# Editing an antibody against a Lelliottia GFA family protein

The target is a GFA family protein from Lelliottia, possibly a single domain of it.

Target sequence: MDLKLSGGCLCGFIRFTAINPVSTHSCSCDICQKHSGCQTAVWLEFHSADVEWTGEGGTPSLYRSSKTSSRAFCVRCGSSLGAIDDAPVTALLSGVFDHNEAVIFSPHAHSFEDMKPDWWRKIMPDTAG

Starting antibody Fv, numbered sequentially along each chain: VH: EVQLVQSGAEVKKPGESLNISCKASGYIFTRHSIAWVRQLPGKGLEWMGIINIFKSETRYSPSFQGQVTISADKSISTAYLQWRSLKASDSAVYYCARGYYYLPLIDLWGRGTLVTVSS VL: QSVLTQPPSVSGAPGQRVTISCAGSSSNIGGGYEVYWYQQLPGTAPKLLIYGNNQRPSGVPDRFSGSKSGTSASLAITGLQAEDEADYYCQSHDSSDPYGGVFGTGTKVTVL

The predicted pose of the binder on its target:
């Protein structure tokens, strides 16, 4: 069966459906921080053919952030949506999914750990249940 | 149409090597993971490990780390479970199973491969 | 030790309701992880019965239902039928193995 997910920007102009994520990870690199405005971003990765843009605004606006990757956002409300790689992977920010509380959104890997602030672990303590 | 076809039953002696296979068809192999599950005679299901085909990353249950090797060949849509040296306690049915990256969810099971190890 | 505990067996007459418990802990079901259920008919491979705590795949009758509360989960079979005689396994994720799954101990359902 297909694991089907949906989401979009704050204003609803850009919407998507995506199926069968192939990875999750978090990232604290400079580009991810500037793109999201957060010091750590959580991404769900899809093969780009498995993402369909379904909203009134069609496909998102793109900023070419490197030779191989573009940052996707809504031109109307400014929401950061994802990163589209030429090879062809689309990563979508976990926060733009309609229902993002499931374990499928838990990252299994982190990139650029050395750029993650030390205080981050202090505000996310282990709990006894 | 969508299926996992496992290699046939095996009768082996302790110390012999074994490679059993799981061929996927009817879906895009690289968009799913493959897990291996052991079932000892008359017993329940045991998770052995999983390979994320897209990332080519393998993870083992602690009980099976170092006991078996899980691998895949993307070009022929086939996953493998391998032993360097079988033990009598390895006698079981081994299932390959289709999953979703590292989720424990399994939506499609192979028919199982019976492995019998005896002197 | 990451164990999901199920009763070894339950039984019921045709048409009755049976329930199968799946007792976990704060490291698995109680930690917010989803519960999955599998049916294994005699001599066959398991098949997915319930996913995401309470979702049924296409082709699974609505007399099968799942629920989760606290550290435990439950599978209910209403309108019990002879073909429901099988082994049933719960499954979840446990924090001690972030890349794997843990199966319950299994329950044999007998139709009287």
């Amino acid at each position: 069966m297909d694991l089907k997910l949906s989401g979009g920007c704050l204003c609803g102009f850009i919407r998507f459906t995506a199926i069968n994520p192939v990875s999750t990870h978090s990232c604290s690199c400079d580009i991810c921080q500037k793109h999201s405005g957060c010091q750590t971003a959580v991404w769900l990765e899809f093969h780009s053919a498995d993402v369909e843009w379904t909203g009134e605004g069609g496909t998102p606006s793109l900023y070419r952030s490197s030779k191989t990757s573009s940052r996707a956002f809504c031109v109307r409300c400014g929401s950061s949506l994802g990163a589209i790689d030429d090879a062809p992977v689309t990563a979508l920010l976990s926060g733009v999914f309609d229902h993002n509380e499931a374990v499928i959104f838990s990252p299994h890997a982190h990139s650029f750990e050395d750029m993650k602030p030390d205080w981050w672990r202090k505000i996310m303590p282990d709990t006894a249940g | 149409e969508v299926q996992l076809v496992q290699s046939g039953a095996e009768v082996k002696k302790p110390g012999e090597s074994l490679n059993i296979s799981c061929k996927a068809s009817g879906y895009i192999f690289t968009r799913h993971s493959i897990a291996w599950v052991r079932q000892l005679p008359g017993k329940g299901l045991e998770w052995m490990g999983i390979i994320n085909i897209f990332k080519s990353e393998t993870r083992y249950s602690p009980s099976f780390q170092g006991q078996v090797t899980i691998s895949a060949d993307k070009s022929i849509s086939t996953a493998y479970l391998q032993w360097r040296s079988l033990k009598a306690s390895d006698s079981a049915v081994y299932y390959c199973a289709r999953g979703y990256y590292y989720l424990p969810l399994i939506d499609l099971w192979g028919r199982g491969t019976l492995v019998t190890v005896s002197s | 030790q990451s164990v999901l505990t199920q009763p070894p067996s339950v039984s019921g007459a045709p048409g009755q309701r049976v329930t199968i418990s799946c007792a976990g802990s704060s490291s698995n079901i109680g930690g917010g992880y989803e519960v999955y259920w599998y049916q294994q008919l005699p001599g066959t491979a398991p098949k997915l019965l319930i996913y995401g705590n309470n979702q049924r795949p296409s082709g699974v009758p609505d007399r099968f239902s799942g629920s989760k509360s606290g550290t435990s989960a439950s599978l209910a079979i209403t309108g019990l039928q002879a073909e429901d005689e099988a082994d049933y396994y719960c499954q979840s994720h446990d924090s001690s193995d972030p890349y794997g799954g843990v199966f319950g101990t299994g329950t044999k359902v007998t139709v009287l």

All structures and binding changes here are computed predictions, and none has been checked by experiment.

## The heavy-chain loops and their neighbours

Q: What does heavy Y102L + heavy L105V + light E34I do to the starting design?

A: It is predicted to bind far more weakly. Originally, heavy Tyr102 rests against target His108, heavy Leu105 against target Met1, and light Glu34 against target Val103. The candidate has no reliable placement, so its contacts cannot tell us which edit matters.

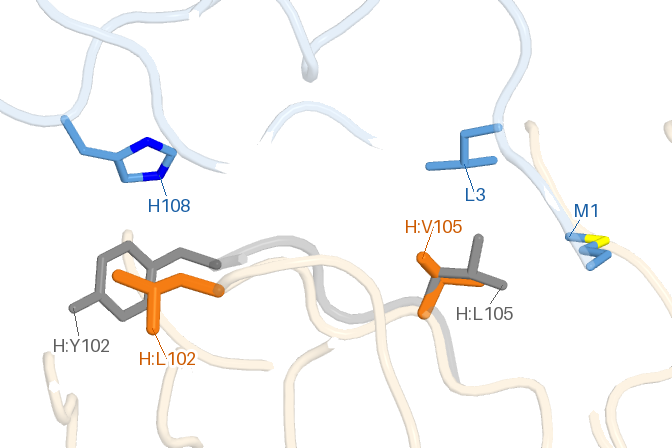
Heavy Y102L + L105V, overlaid on the earlier pose near target Met1, Leu3 and His108, with old side chains gray, new ones orange and target residues blue. Dashes in these pictures mark polar contacts in a single prediction; the description keeps to bonds found in a majority of the models.

Q: How does heavy F54L fare?

A: This single edit is expected to hurt badly. Heavy Phe54, in CDR-H2, lies against target Val22 and Val89, and with leucine the binding mode becomes uncertain. Both side chains are hydrophobic, so the patch probably needs the ring's broad, flat face.

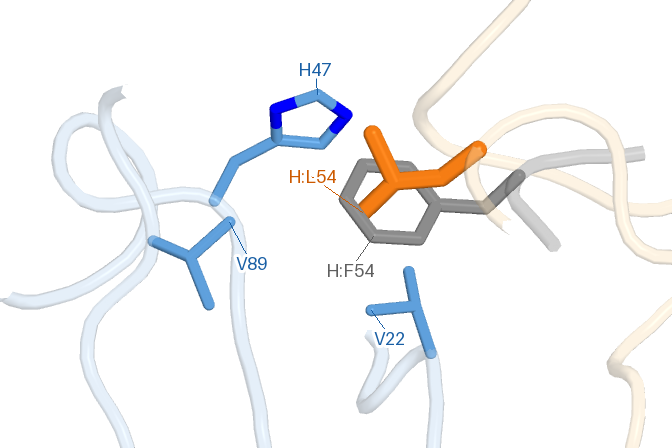
Heavy F54L beside target Val22, His47 and Val89.

Q: What about heavy Y102V?

A: It is predicted to be tolerated, with little change. Valine trades tyrosine's packing on target His108 for target Pro21, Ser23 and Ile104, while its backbone hydrogen-bonds to His108. Heavy Arg31 and Tyr101 lose some packing, perhaps cancelling the gain. The starting design remains the running best.

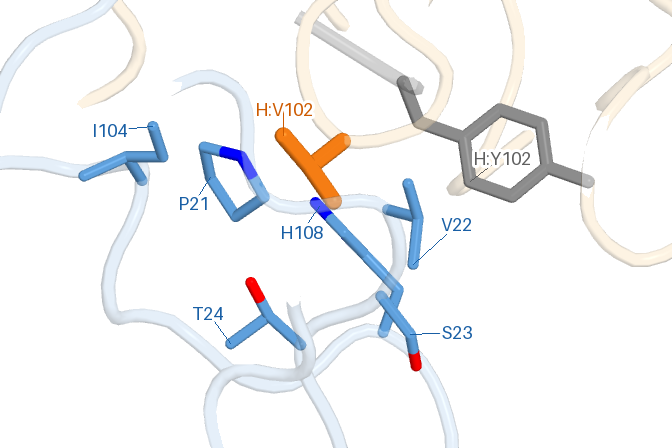
Heavy Y102V among target Pro21, Ser23, Ile104 and His108.

Q: What comes of heavy H32Y + N52S + F54L?

A: Much weaker binding is predicted, with no dependable pose. Heavy His32 only grazes target Met1 and Asn20, whereas heavy Asn52 hydrogen-bonds to the backbone of target Val22. F54L could account for the result alone, leaving the other edits unjudged.

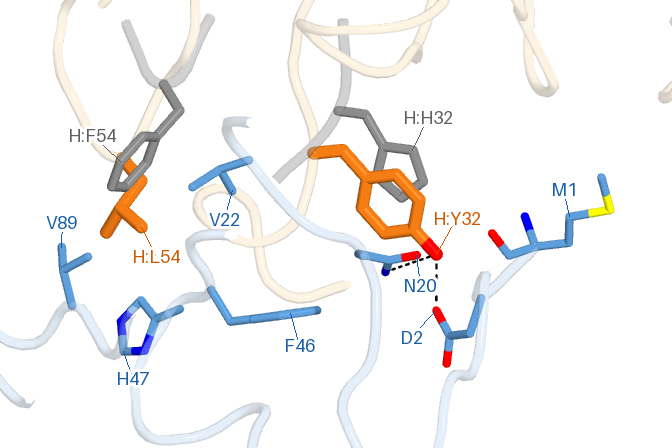
Heavy F54L + H32Y near target Met1, Asn20, Val22 and Val89.

Q: And heavy F54M + K55Y + L103F?

A: The combination is expected to hurt. It alters the ring on target Val22 and Val89, heavy Lys55's salt bridge to target Glu45, and heavy Leu103's contact with target Ile104. The new arrangement is uncertain, though flexible methionine may be a poor substitute for the ring.

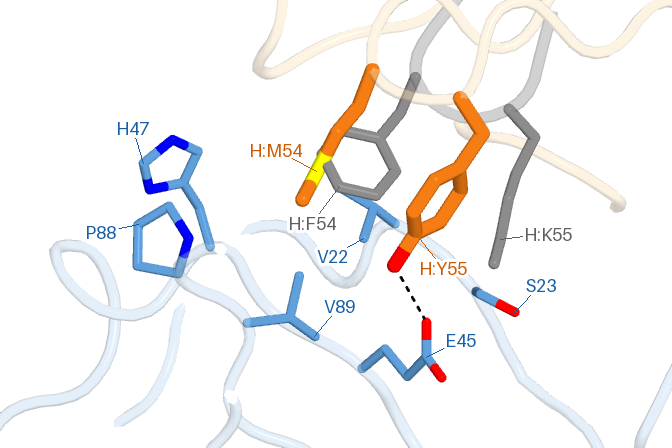
Heavy F54M + K55Y near target Val22, Glu45 and Val89.

Q: Where does heavy Y100M + Y102L + L103Q land?

A: It is predicted to be severely damaging. In CDR-H3, Tyr100 hydrogen-bonds to target Met1's backbone and leans on target Leu3, while heavy Tyr102 and Leu103 cover target His108 and Ile104. No clear pose emerges, plausibly because the loop gives up two rings and a nonpolar contact together.

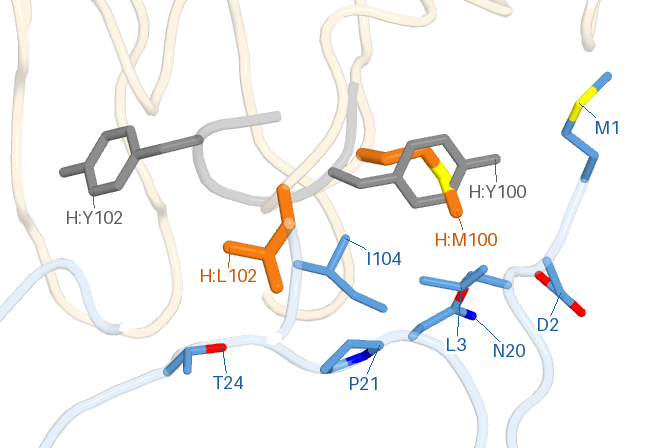
Heavy Y100M + Y102L near target Met1, Leu3 and Ile104.

Q: What does heavy K55Y do alone?

A: It is predicted to bind more tightly and becomes the running best. A hydrogen bond to target Glu45 replaces the salt bridge. Tyrosine may satisfy the carboxylate with less flexibility and a smaller cost of shedding water than lysine. The earlier loss with F54M + K55Y + L103F therefore probably traces to its companions.

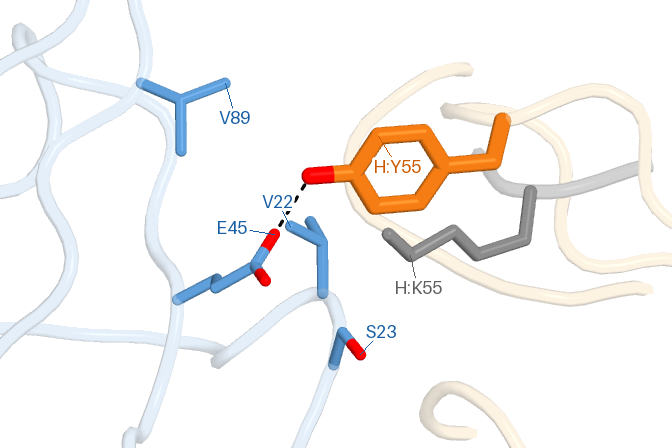
Heavy K55Y beside target Val22 and Glu45.

## Around target His108, Val22 and Ile104

Q: How does light Y99E compare with the running best?

A: A large loss of binding is expected. Light Tyr99, in CDR-L3, hydrogen-bonds to target His108's backbone, but glutamate finds no lasting partner. It may lack the reach, and it normally cannot donate a hydrogen bond. Light Glu34 also loses its bond to target Val103's backbone.

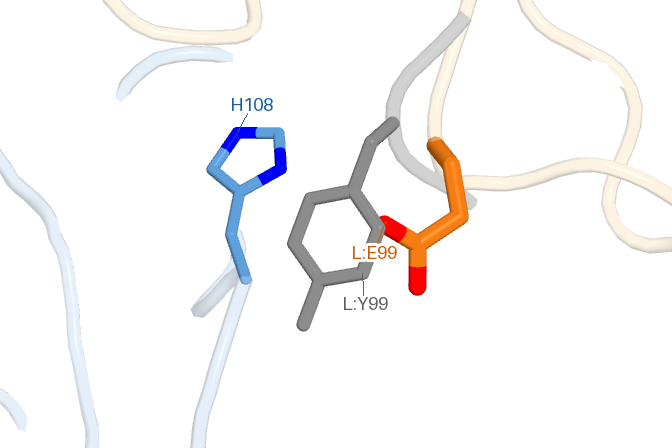
Light Y99E beside target His108.

Q: What happens with heavy H32F + F54I + Y55K?

A: The prediction is far weaker binding, without a trustworthy pose. The candidate undoes the favorable tyrosine at target Glu45 and removes the ring touching target Val22, His47 and Val89. Both could contribute, and the effect of changing the lightly engaged heavy His32 is unknown.

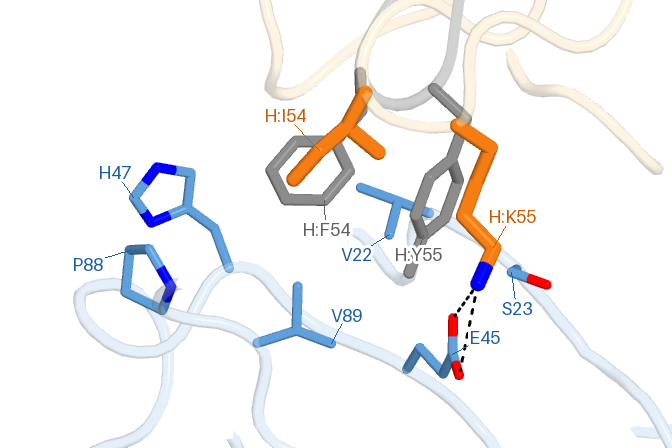
Heavy F54I + Y55K near target Val22, Glu45, His47 and Val89.

Q: What of heavy Y101S + heavy Y102V + light Y33T?

A: The trio is predicted to be advantageous and is carried forward. Heavy Tyr101 spans target Pro21 to Thr24, Ile104 and His108, making two hydrogen bonds, while serine touches only target Val22. Heavy Val102 now covers target Pro21, Ser23 and Ile104. Light position 33 stays marginal, but light His93 gains target Val103, and light Pro98 and Tyr99 make new contacts with target His108.

Smaller side chains may let CDR-L3 settle closer, outweighing these losses and others at target Met1 and Val103. Y102V alone was neutral earlier, and no single edit can take the credit.

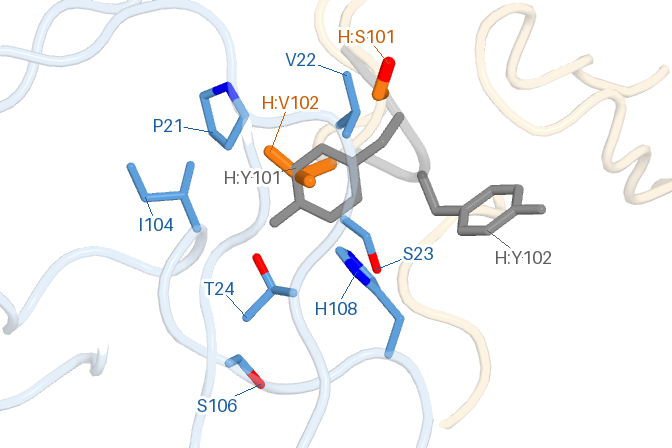
Heavy Y101S + Y102V near target Pro21, Val22, Ser23, Ile104 and His108.

Q: What follows from heavy F54E + D107P?

A: The pair is expected to hurt greatly. Neither new residue holds a contact, although heavy Leu103 picks up target Leu3. Glutamate brings charge to the largely nonpolar patch at target Val22 and Val89, and proline drops heavy Asp107's hydrogen bond to target Met1's backbone. Either could be costly.

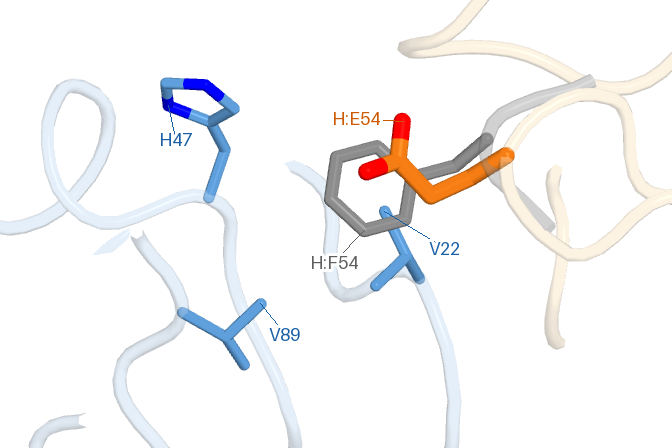
Heavy F54E beside target Val22, His47 and Val89.

Q: How about heavy L103E + light P98A?

A: This candidate is predicted to bind much more weakly. Heavy Glu103 still meets target Ile104, but puts a charge against hydrocarbon. Light Ala98 loses proline's contact with target His108, and light His93's packing and Tyr99's hydrogen bond disappear too, suggesting that CDR-L3 loosens.

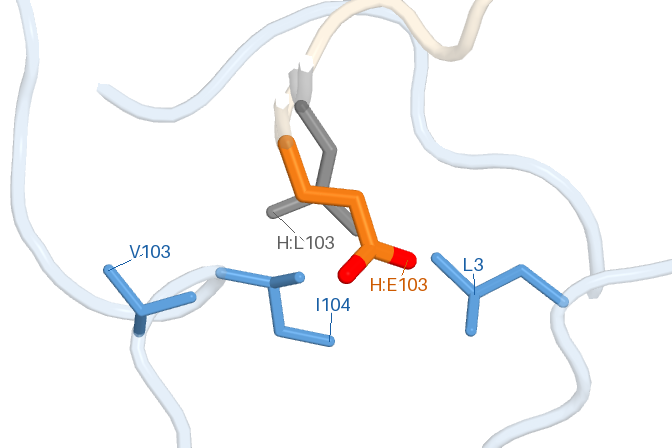
Heavy L103E near target Leu3, Val103 and Ile104.

## Heavy CDR-H1 and light CDR-L3

Q: What is the effect of heavy R31H + light P98Y?

A: It is predicted to be damaging. Heavy Arg31 forms a salt bridge with target Asp50 and a hydrogen bond with target His47. Histidine, shorter and mostly neutral, packs on His47 and only hydrogen-bonds to Asp50. Light position 98 shifts from target His108 to Val103 and Ser106. The lost charge pair is a plausible cause.

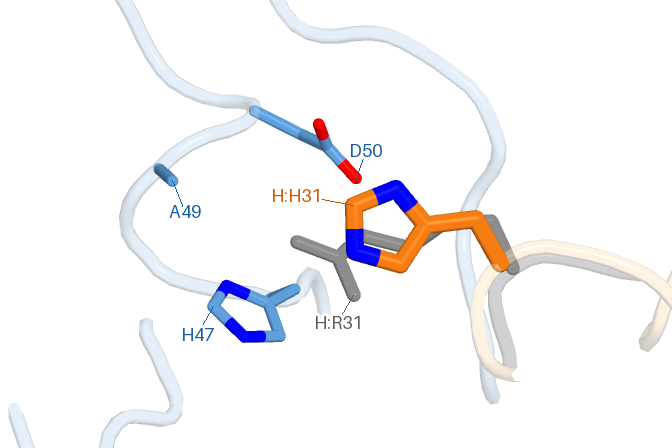
Heavy R31H beside target His47 and Asp50.

Q: And heavy H32R + light P98L?

A: These edits are expected to help, and they join the running best. Where histidine merely brushed the target, the longer heavy Arg32 hydrogen-bonds to target Met1's backbone. Light Leu98 leaves target His108 for Val103, a natural nonpolar partner. Heavy Arg31, Val102 and Asp107 add packing on target Asn20, Val22 and Met1, respectively. Either edit, or both, may be responsible.

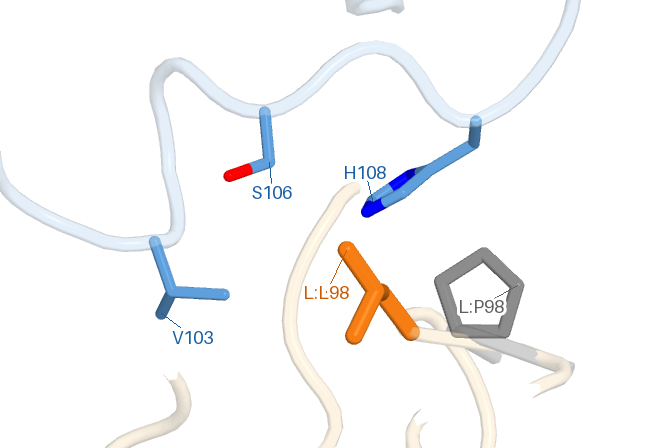
Light P98L near target Val103, Ser106 and His108.

## Target Val103, Glu45 and the N-terminus

Q: How does light E34G + Y99N do?

A: Binding is predicted to weaken sharply. Glycine gives up light Glu34's packing on target Val103, and light Asn99 touches target His108 without tyrosine's hydrogen bond. Other contacts come and go, but the shorter residues probably leave this flank poorly supported.

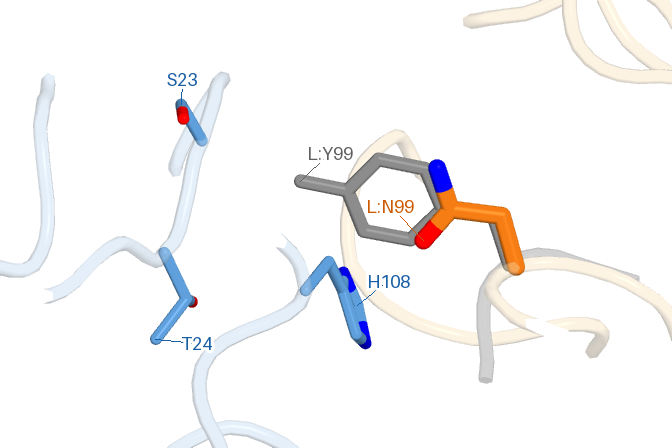
Light Y99N near target Ser23, Thr24 and His108.

Q: What does heavy Y55V + heavy S101T + light Y51F bring?

A: It is expected to hurt substantially. Heavy Val55 loses both tyrosine's hydrogen bond to target Glu45 and its packing on target Val22, the likeliest explanation. Heavy Thr101 adds a bond to target Pro21's backbone, and light Phe51, in the framework, preserves packing on target Met1 and Leu3.

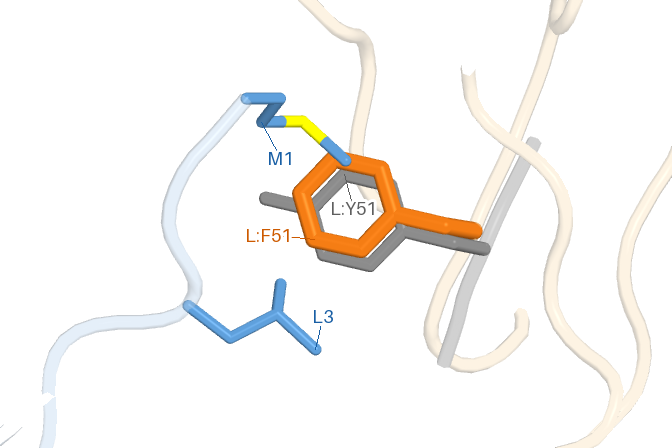
Light Y51F beside target Met1 and Leu3.

## The whole interface

The best design overall carries heavy H32R + K55Y + Y101S + Y102V and light Y33T + P98L. It is predicted to bind far more tightly than the start, with a confidently modelled interface.

Final sequence: VH: EVQLVQSGAEVKKPGESLNISCKASGYIFTRRSIAWVRQLPGKGLEWMGIINIFYSETRYSPSFQGQVTISADKSISTAYLQWRSLKASDSAVYYCARGYSVLPLIDLWGRGTLVTVSS VL: QSVLTQPPSVSGAPGQRVTISCAGSSSNIGGGTEVYWYQQLPGTAPKLLIYGNNQRPSGVPDRFSGSKSGTSASLAITGLQAEDEADYYCQSHDSSDLYGGVFGTGTKVTVL

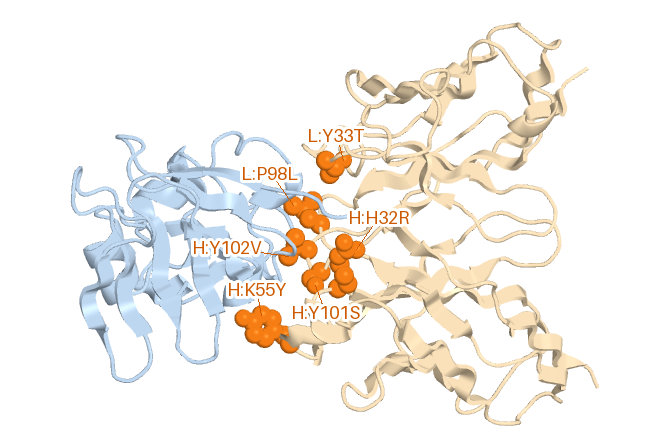
The final complex, with the target pale blue, the binder pale orange and side chains that differ from the start as orange spheres.

The predictions favor two aromatic residues in CDR-H2: heavy Phe54 on target Val22, His47 and Val89, and heavy Tyr55 bonding to target Glu45. These have the clearest single-edit support, along with light Tyr99 at target His108.

With evidence mostly from combined edits and contacts, they also favor heavy Arg31's positive charge at target Asp50, and hydrogen bonds from heavy Arg32, Tyr100 and Asp107 to target Met1's backbone. Small residues at heavy 101 and 102 suit the stretch from target Pro21 to Ser23, while leucines at heavy 103 and light 98 suit target Ile104 and Val103.

The changes to avoid, on these predictions, are removing the rings at heavy 54, heavy 55 or light 99, and probably placing acids against the nonpolar patches at heavy 54 and 103.